The target was a PsbP C-terminal domain-containing protein from Cytophagales.

Target sequence: MDIKYILAVISVVIGFQASSQYQLKRTKVNDHISIEIPEGFRALEQGEIIQKNVSSRPPIAMYTDYNQQVDIVVNETSNTWQGGDYEVIQSLYKSTIANLFTEIQFIQEGIVEKAGRKFIVFEFVSRVSDEDATFGNNLAISKYTYIRYTLYQDKILLFNFTCPVKQRERWQDSAHEIMNSVRVK

Starting binder sequence: MDDEIDRRADARLEKAMQKGAQLYEQHARRSNGSSSEDSVERFRASLATSLRSLRDNIRRYLRRRR

This is the structural model for those sequences.
């Protein structure tokens, strides 16, 4: 076999993960956070974010597709309890995330580094179902989720991509590109 | 019903929060011999934000289906 064909085969295998079917646009979230968001998504206005979130602290930003089935959420929380230990945070968060869902299957978990910044990564499929419903058992939701956390000053920043599990094959490559595009300065 | 979905999602959140606080407290005891109530509460607040994001996303999805 000619060396050209060997190199071409290797390049093809490596290249299968290189493309996304959606065009991304770098979007400024605030003075220190930017992320690439698919064209055609819209940013929710603060009034919309407050109305859609029943908790007292709305996220920094939310972006959604035309049909509002795919969501990207940017949020922050305090890190004054521990400070700076990615491995401890990763371990504690994995255990508690797994307890939120009826079923969970992790696709990826760990700590990655890009441009000198560490990120805790969780990529998973999950299901929430209602075991005690007496009037129909159709309250089950299965979702594909890709989350990154990073430590910034005295905060934990989080970036959350979600879509219905039926759309995972369509979105998974783009979710990787979106989450790999996070910049914090 | 929306109220029933919300109630059960909140119960899952509370159960996960209790487990997270327990795990953090165990970790802190191994590292320092004890944990402060302030440290556990700050961890719980941080965890609540992370888990609420996931729960709120589920709620938004369920509400859109209607």
């Amino acid at each position: 076999m000619d060396i050209k064909y060997i190199l071409a085969v290797i390049s093809v295998v490596i290249g299968f993960q290189a493309s996304s079917q959606y065009q991304l646009k770098r979007t400024k979230v605030n003075d220190h956070i930017s992320i690439e968001i698919p064209e055609g998504f819209r940013a929710l206005e603060q009034g919309e974010i407050i109305q859609k979130n029943v908790s007292s602290r709305p996220p920094i930003a939310m972006y959604t597709d035309y049909n509002q089935q795919v969501d990207i959420v940017v949020n922050e929380t305090s890190n004054t309890w521990q400070g700076g230990d990615y491995e401890v945070i990763q371990s504690l968060y994995k255990s508690t995330i797994a307890n939120l869902f009826t079923e969970i299957q992790f696709i990826q978990e760990g700590i990655v580094e890009k441009a000198g910044r560490k990120f805790i990564v969780f990529e998973f499929v999950s299901r929430v179902s209602d075991e005690d419903a007496t009037f129909g058992n159709n309250l089950a939701i299965s979702k594909y989720t890709y989350i990154r956390y990073t430590l910034y000053q005295d905060k934990i920043l989080l970036f959350n991509f979600t879509c219905p599990v039926k759309q995972r094959e369509r979105w998974q490559d783009s979710a990787h590109e979106i989450m790999n595009s996070v910049r914090v300065k | 019903m929306d109220d029933e979905i919300d109630r059960r999602a909140d119960a899952r959140l509370e159960k996960a929060m209790q487990k997270g606080a327990q795990l953090y407290e165990q970790h802190a005891r191994r590292s320092n011999g004890s944990s402060s109530e302030d440290s556990v509460e700050r961890f719980r607040a941080s965890l609540a934000t992370s888990l609420r994001s996931l729960r709120d996303n589920i709620r938004r999805y369920l509400r859109r289906r209607r």

All structures and changes in binding described here were computed, and none was measured.

## Design 1: M1S and R52E

With M1S and R52E, predicted binding improved, and this became the working design. Binder position 1 made no lasting contact either way, and position 52, on helix 2, only grazed target S55 before and after. Elsewhere, binder D56 settled against target N53 and binder Y61 gained a hydrogen bond to the target's Q69 backbone, but neither substitution could be credited alone.

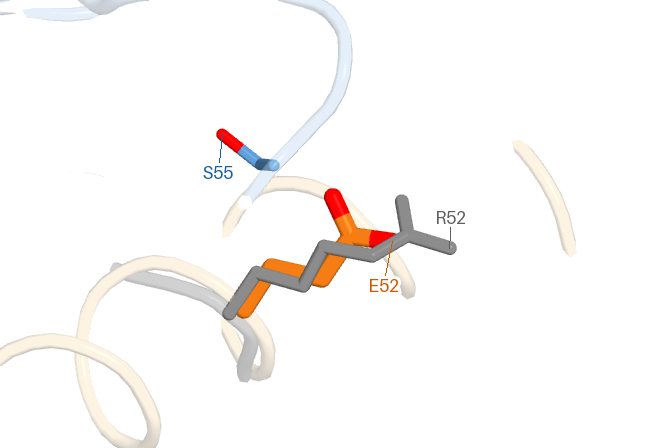
R52E beside target S55, with the old side chain gray, the new one orange and the target's residues blue. Only one of the repeated predictions is pictured each time, with dashes for its possible hydrogen bonds; the text goes by what most predictions agree on, which may be fewer bonds.

## Design 2: F43V

F43V lowered predicted affinity and was dropped. From helix 2, the phenylalanine had lain against target W81, L92 and Y93, whereas valine reached only W81. It was probably too short to cover this hydrophobic patch.

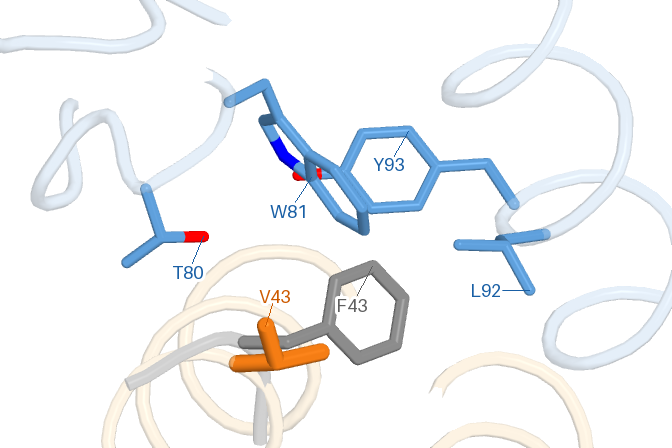
F43V with target W81, L92 and Y93.

## Design 3: L47I and Y61L

The pair L47I and Y61L ranked far worse. On helix 2, L47 had rested on target Y93 and T96, while Y61 had met target I141, K143 and P164 and hydrogen-bonded to the Q69 backbone. The variant could not be placed reliably on the target, leaving its contacts and each substitution's share unknown.

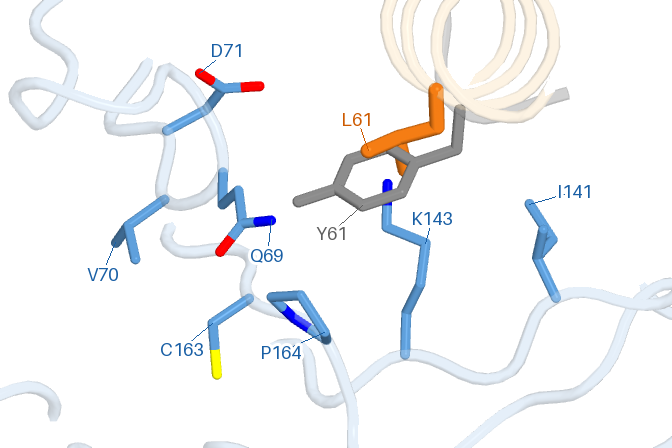
Y61L, laid onto the earlier design's pose, with target Q69, I141, K143 and P164.

## Design 4: R12K

R12K, on helix 1, sharply reduced predicted binding. Arginine had hydrogen-bonded to target T102 and the backbone of L100 and S129, while leaning on L100 and V128. Lysine merely brushed this region, plausibly because its shorter side chain and single amine could not bridge several acceptors as a guanidinium group can.

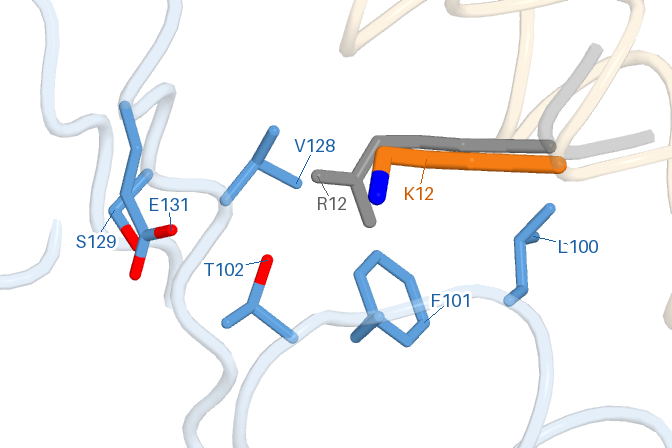
R12K with target L100, T102, V128 and S129.

## Design 5: R12K and Y61A

When R12K was combined with Y61A, predicted affinity fell. Lysine touched target V128 but made none of arginine's hydrogen bonds, and of the tyrosine's partners alanine kept only target I141. R12K could have accounted for the loss, though the contacts did not clearly explain why it was milder than with R12K alone.

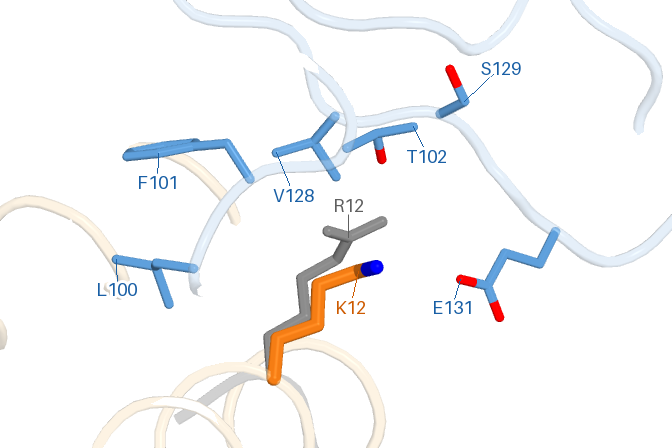
R12K near target T102, V128 and S129.

## Design 6: L13M and A16Q

L13M and A16Q, both on helix 1, together ranked worse. Methionine sat more firmly on target L100 than leucine had, while glutamine kept target N99 but gave up alanine's contact with L100. Binder R12 also lost hold of target V128 and S129, so the longer side chains may have shifted how the helix sat.

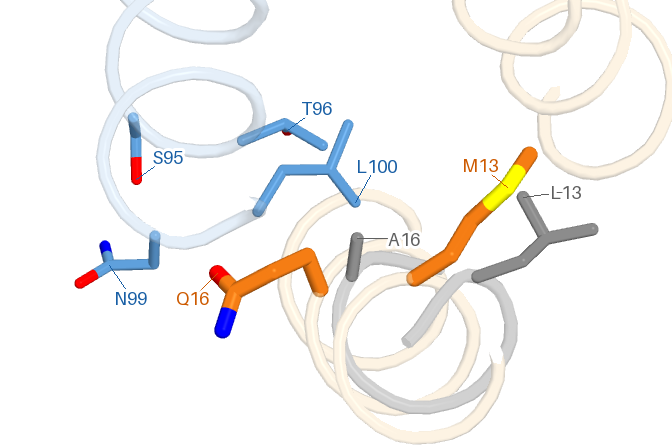
A16Q and L13M with target S95, T96, N99 and L100.

## Design 7: K19L

K19L raised predicted affinity greatly and was carried into the working design. This helix 1 lysine had rested against target N99, and leucine only skimmed S95 and N99, so the local contacts did not explain the gain.

Farther along the helix, binder S1 and E4 engaged target D130 and binder I5 met target V128, while binder R12 lost its hydrogen bonds to target L100 and T102 and its contact with V128. A reseating of helix 1 was one possible cause.

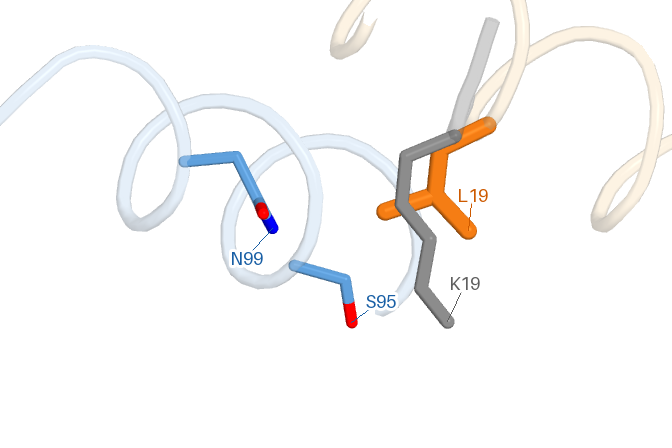
K19L beside target S95 and N99.

## Design 8: N57Q

With N57Q, on helix 2, predicted affinity fell steeply. Asparagine had hydrogen-bonded to both target D71 and T162, but glutamine held only T162. The extra methylene probably carried the amide out of position for bridging the two strands.

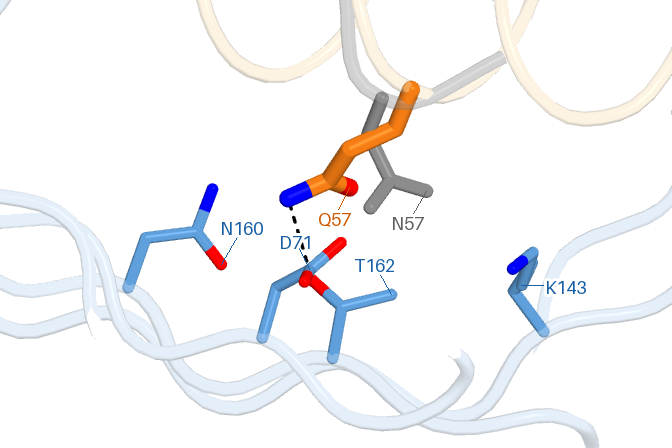
N57Q with target D71, K143, N160 and T162.

## Design 9: R12K

R12K, now in the background containing L19, ranked far worse. Here arginine had lain along target L100 and F101, hydrogen-bonded to the F101 backbone and formed a salt bridge with E131. Lysine retained only L100. Although arginine's partners had changed, positive charge alone again seemed insufficient.

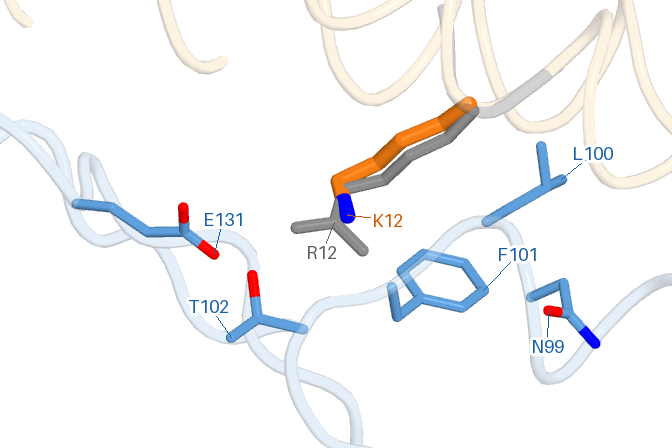
R12K with target L100, F101 and E131.

## Design 10: L47Y

L47Y greatly reduced predicted binding. Leucine had fitted against target Y93 and T96, and no dependable arrangement of the complex emerged with tyrosine. A large, rigid ring may have crowded that target helix, but there were no contacts to confirm this.

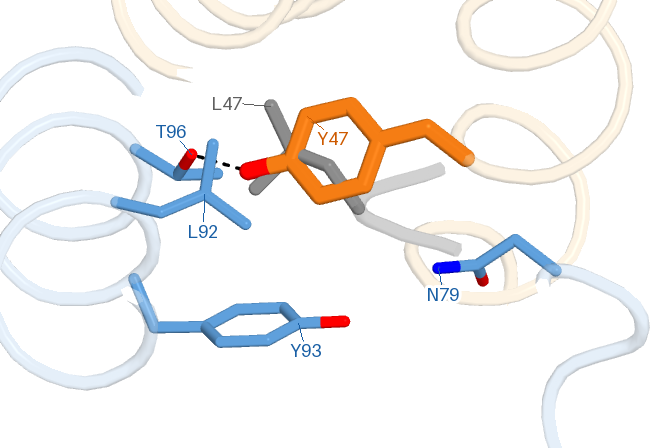
L47Y with target N79, L92, Y93 and T96.

## Design 11: S46L

After S46L, predicted binding was essentially unchanged, and the working design kept serine. Leucine extended this helix 2 position's packing from target T77 to W81 and I156, and the backbone hydrogen bond moved from target Y93 to N79. Contacts lost near the binder's N terminus may have offset the added hydrophobic burial.

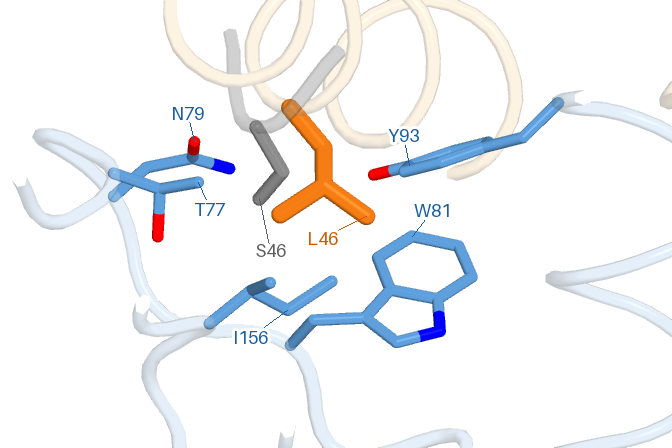
S46L with target T77, N79, W81, Y93 and I156.

## Design 12: R12K and R65L

Pairing R12K with R65L brought a large fall in predicted affinity. Lysine lost the links to target F101 and E131. Near the end of helix 2, R65 had lain against target L139 and hydrogen-bonded to its backbone, whereas leucine hardly reached I141. Since R12K alone had been so costly, the effect of R65L remained unclear.

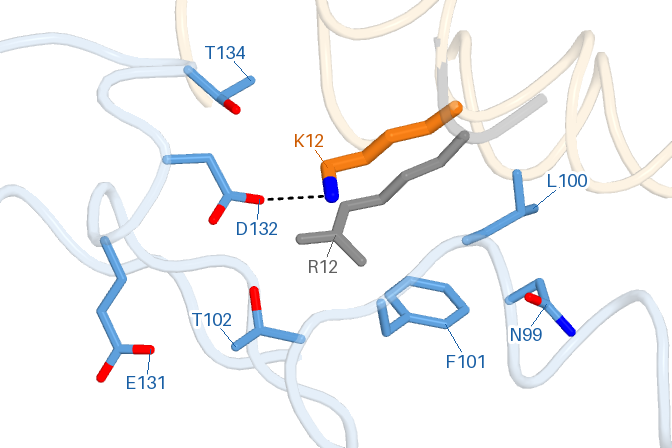
R12K near target N99, L100, F101 and E131.

## Design 13: S50E

S50E ranked far worse. The helix 2 serine had sat against target Y93 and Y149, hydrogen-bonding to the latter. Glutamate bonded to Y93 instead and also reached target T77 and L158. The cost of burying a charge among aromatic and aliphatic side chains probably outweighed the extra contact.

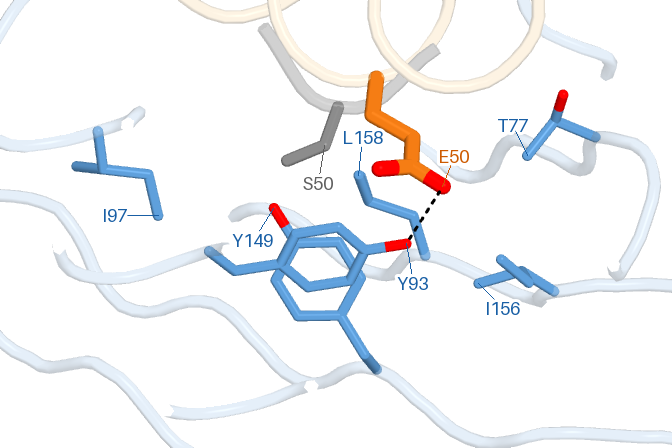
S50E with target T77, Y93, Y149 and L158.

## Design 14: A16S and S50V

A16S together with S50V improved predicted binding, and both entered the working design. Serine kept alanine's contact with target T96 and added a hydrogen bond to its backbone. Valine gave up the bond to target Y149 but nestled against Y93, Y149 and L158, a natural setting for a small nonpolar group. Either substitution, or both, could have supplied the gain.

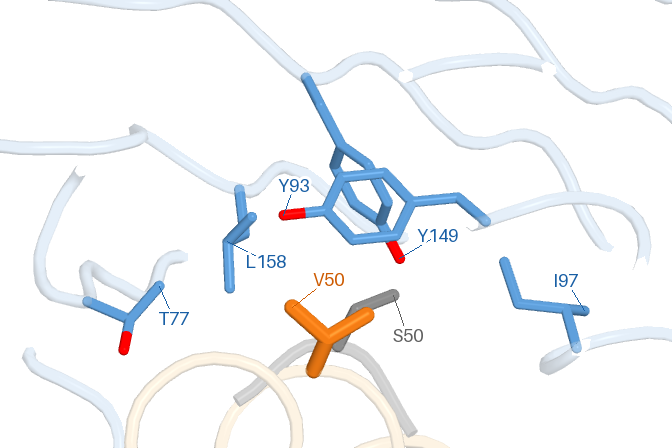
S50V with target Y93, Y149 and L158.

## Design 15: H27Y and Y61A

H27Y and Y61A left predicted binding about the same and were not kept. On helix 1, tyrosine preserved histidine's contacts with target W81 and V88 and added a hydrogen bond to the Q82 backbone. Alanine at binder position 61 lost target Q69, K143, T162 and P164, keeping only I141. Either that ring mattered less than its contacts suggested, or H27Y compensated.

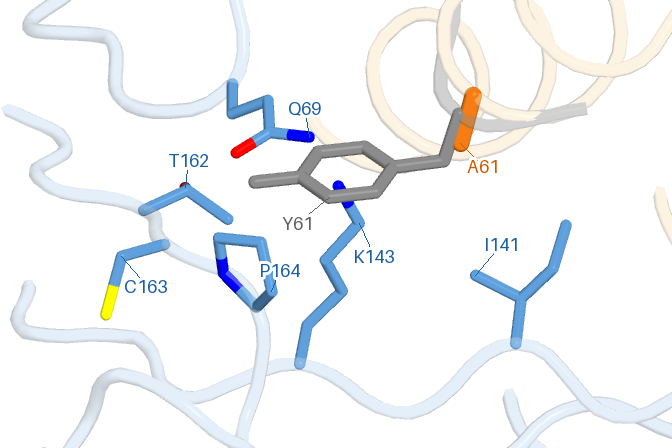
Y61A with target Q69, I141, K143, T162 and P164.

## Design 16: S53V and L54H

With S53V and L54H, neighbours on helix 2, the design ranked about level, and neither was retained. Valine exchanged serine's hydrogen bond to target N160 for nonpolar contact with V73. Histidine stayed on target L100 and I147 but traded I97 for F101. The substitutions may each have been neutral or may have cancelled.

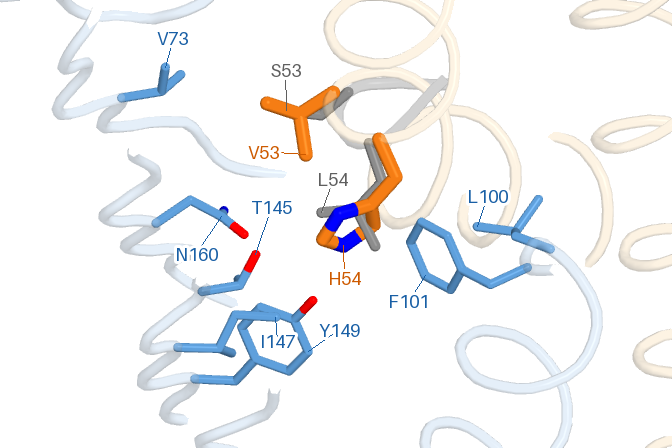
L54H and S53V with target V73, L100, F101, I147 and N160.

## Design 17: I5L and N57S

I5L and N57S together reduced predicted binding. On helix 1, leucine kept target V128, S129 and D130 and spread onto L139, A140 and I141. Serine hydrogen-bonded to target T162 but lost asparagine's bonds to D71 and K143. The lost D71 bond echoed N57Q and made position 57 the likelier cause, though it was not isolated here.

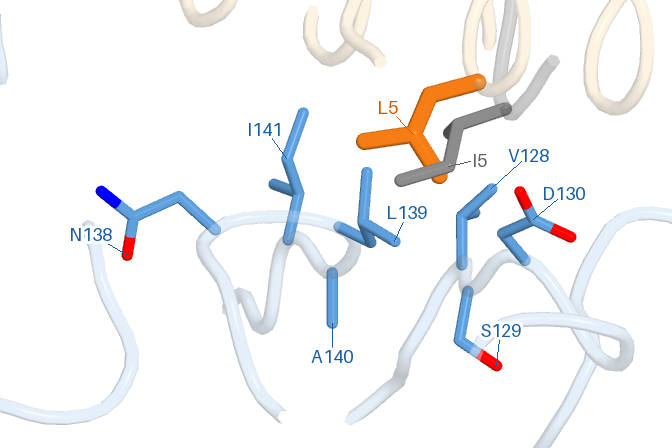
I5L with target V128, S129, D130, L139, A140 and I141.

## Design 18: F43W and I58G

With F43W and I58G, predicted affinity dropped sharply. Tryptophan kept target W81 and L92 and added Y93. On the same helix, I58 had covered target F101 and V128, while glycine scarcely met K143. Losing that hydrophobic cover and loosening the helix were plausible causes, although a penalty from tryptophan could not be excluded.

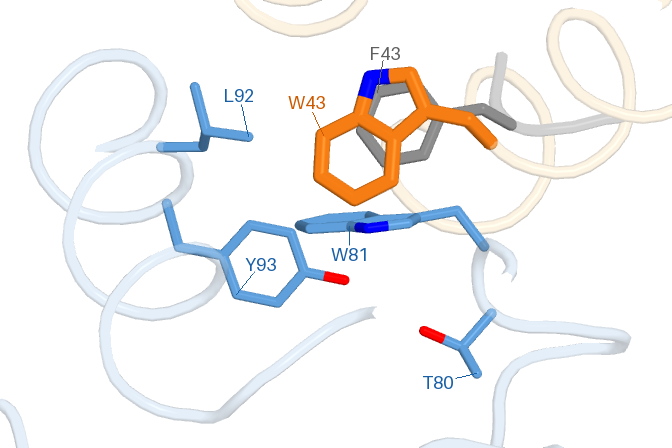
F43W with target T80, W81, L92 and Y93.

## The final design and what the target favored

Design 14 was the best overall. It carried M1S, A16S, K19L, S50V and R52E, ranked far better than the start, and had a confidently predicted interface.

Final binder sequence: SDDEIDRRADARLEKSMQLGAQLYEQHARRSNGSSSEDSVERFRASLATVLESLRDNIRRYLRRRR

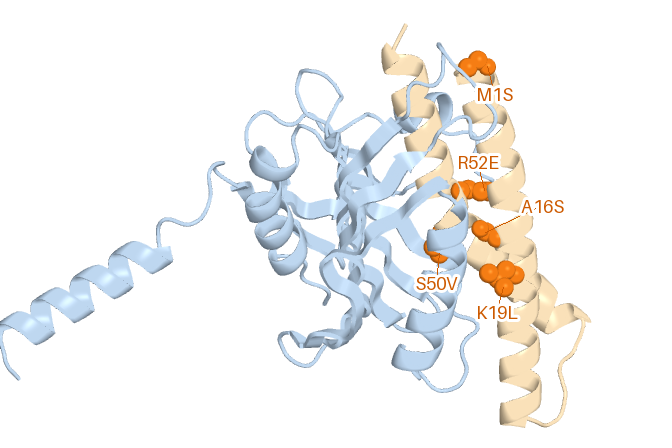
The whole final complex, with the target pale blue, the binder pale orange and side chains that differ from the start as orange spheres.

The predictions favored a hydrophobic face on binder helix 2: an aromatic F43 against target W81 and L92, L47 against target Y93, and a small, uncharged residue at 50 among target Y93, Y149 and L158. Binder I58 probably extended that face over target F101 and V128. Alongside it, they favored polar side chains of particular shape, with binder R12 at the target's L100, F101 and E131, and binder N57 reaching target D71. On helix 1, leucine was strongly preferred to lysine at 19, and serine at 16 was favored in company with V50.

Binder position 46 accepted leucine, while 27, 53, 54 and 61 tolerated certain paired substitutions. The changes to avoid were lysine at 12, valine at 43, tyrosine at 47, glutamate at 50 and glutamine at 57, and probably serine at 57 and glycine at 58. Adding contacts did not by itself raise predicted affinity; side chains apparently had to suit their sites in size and polarity as well.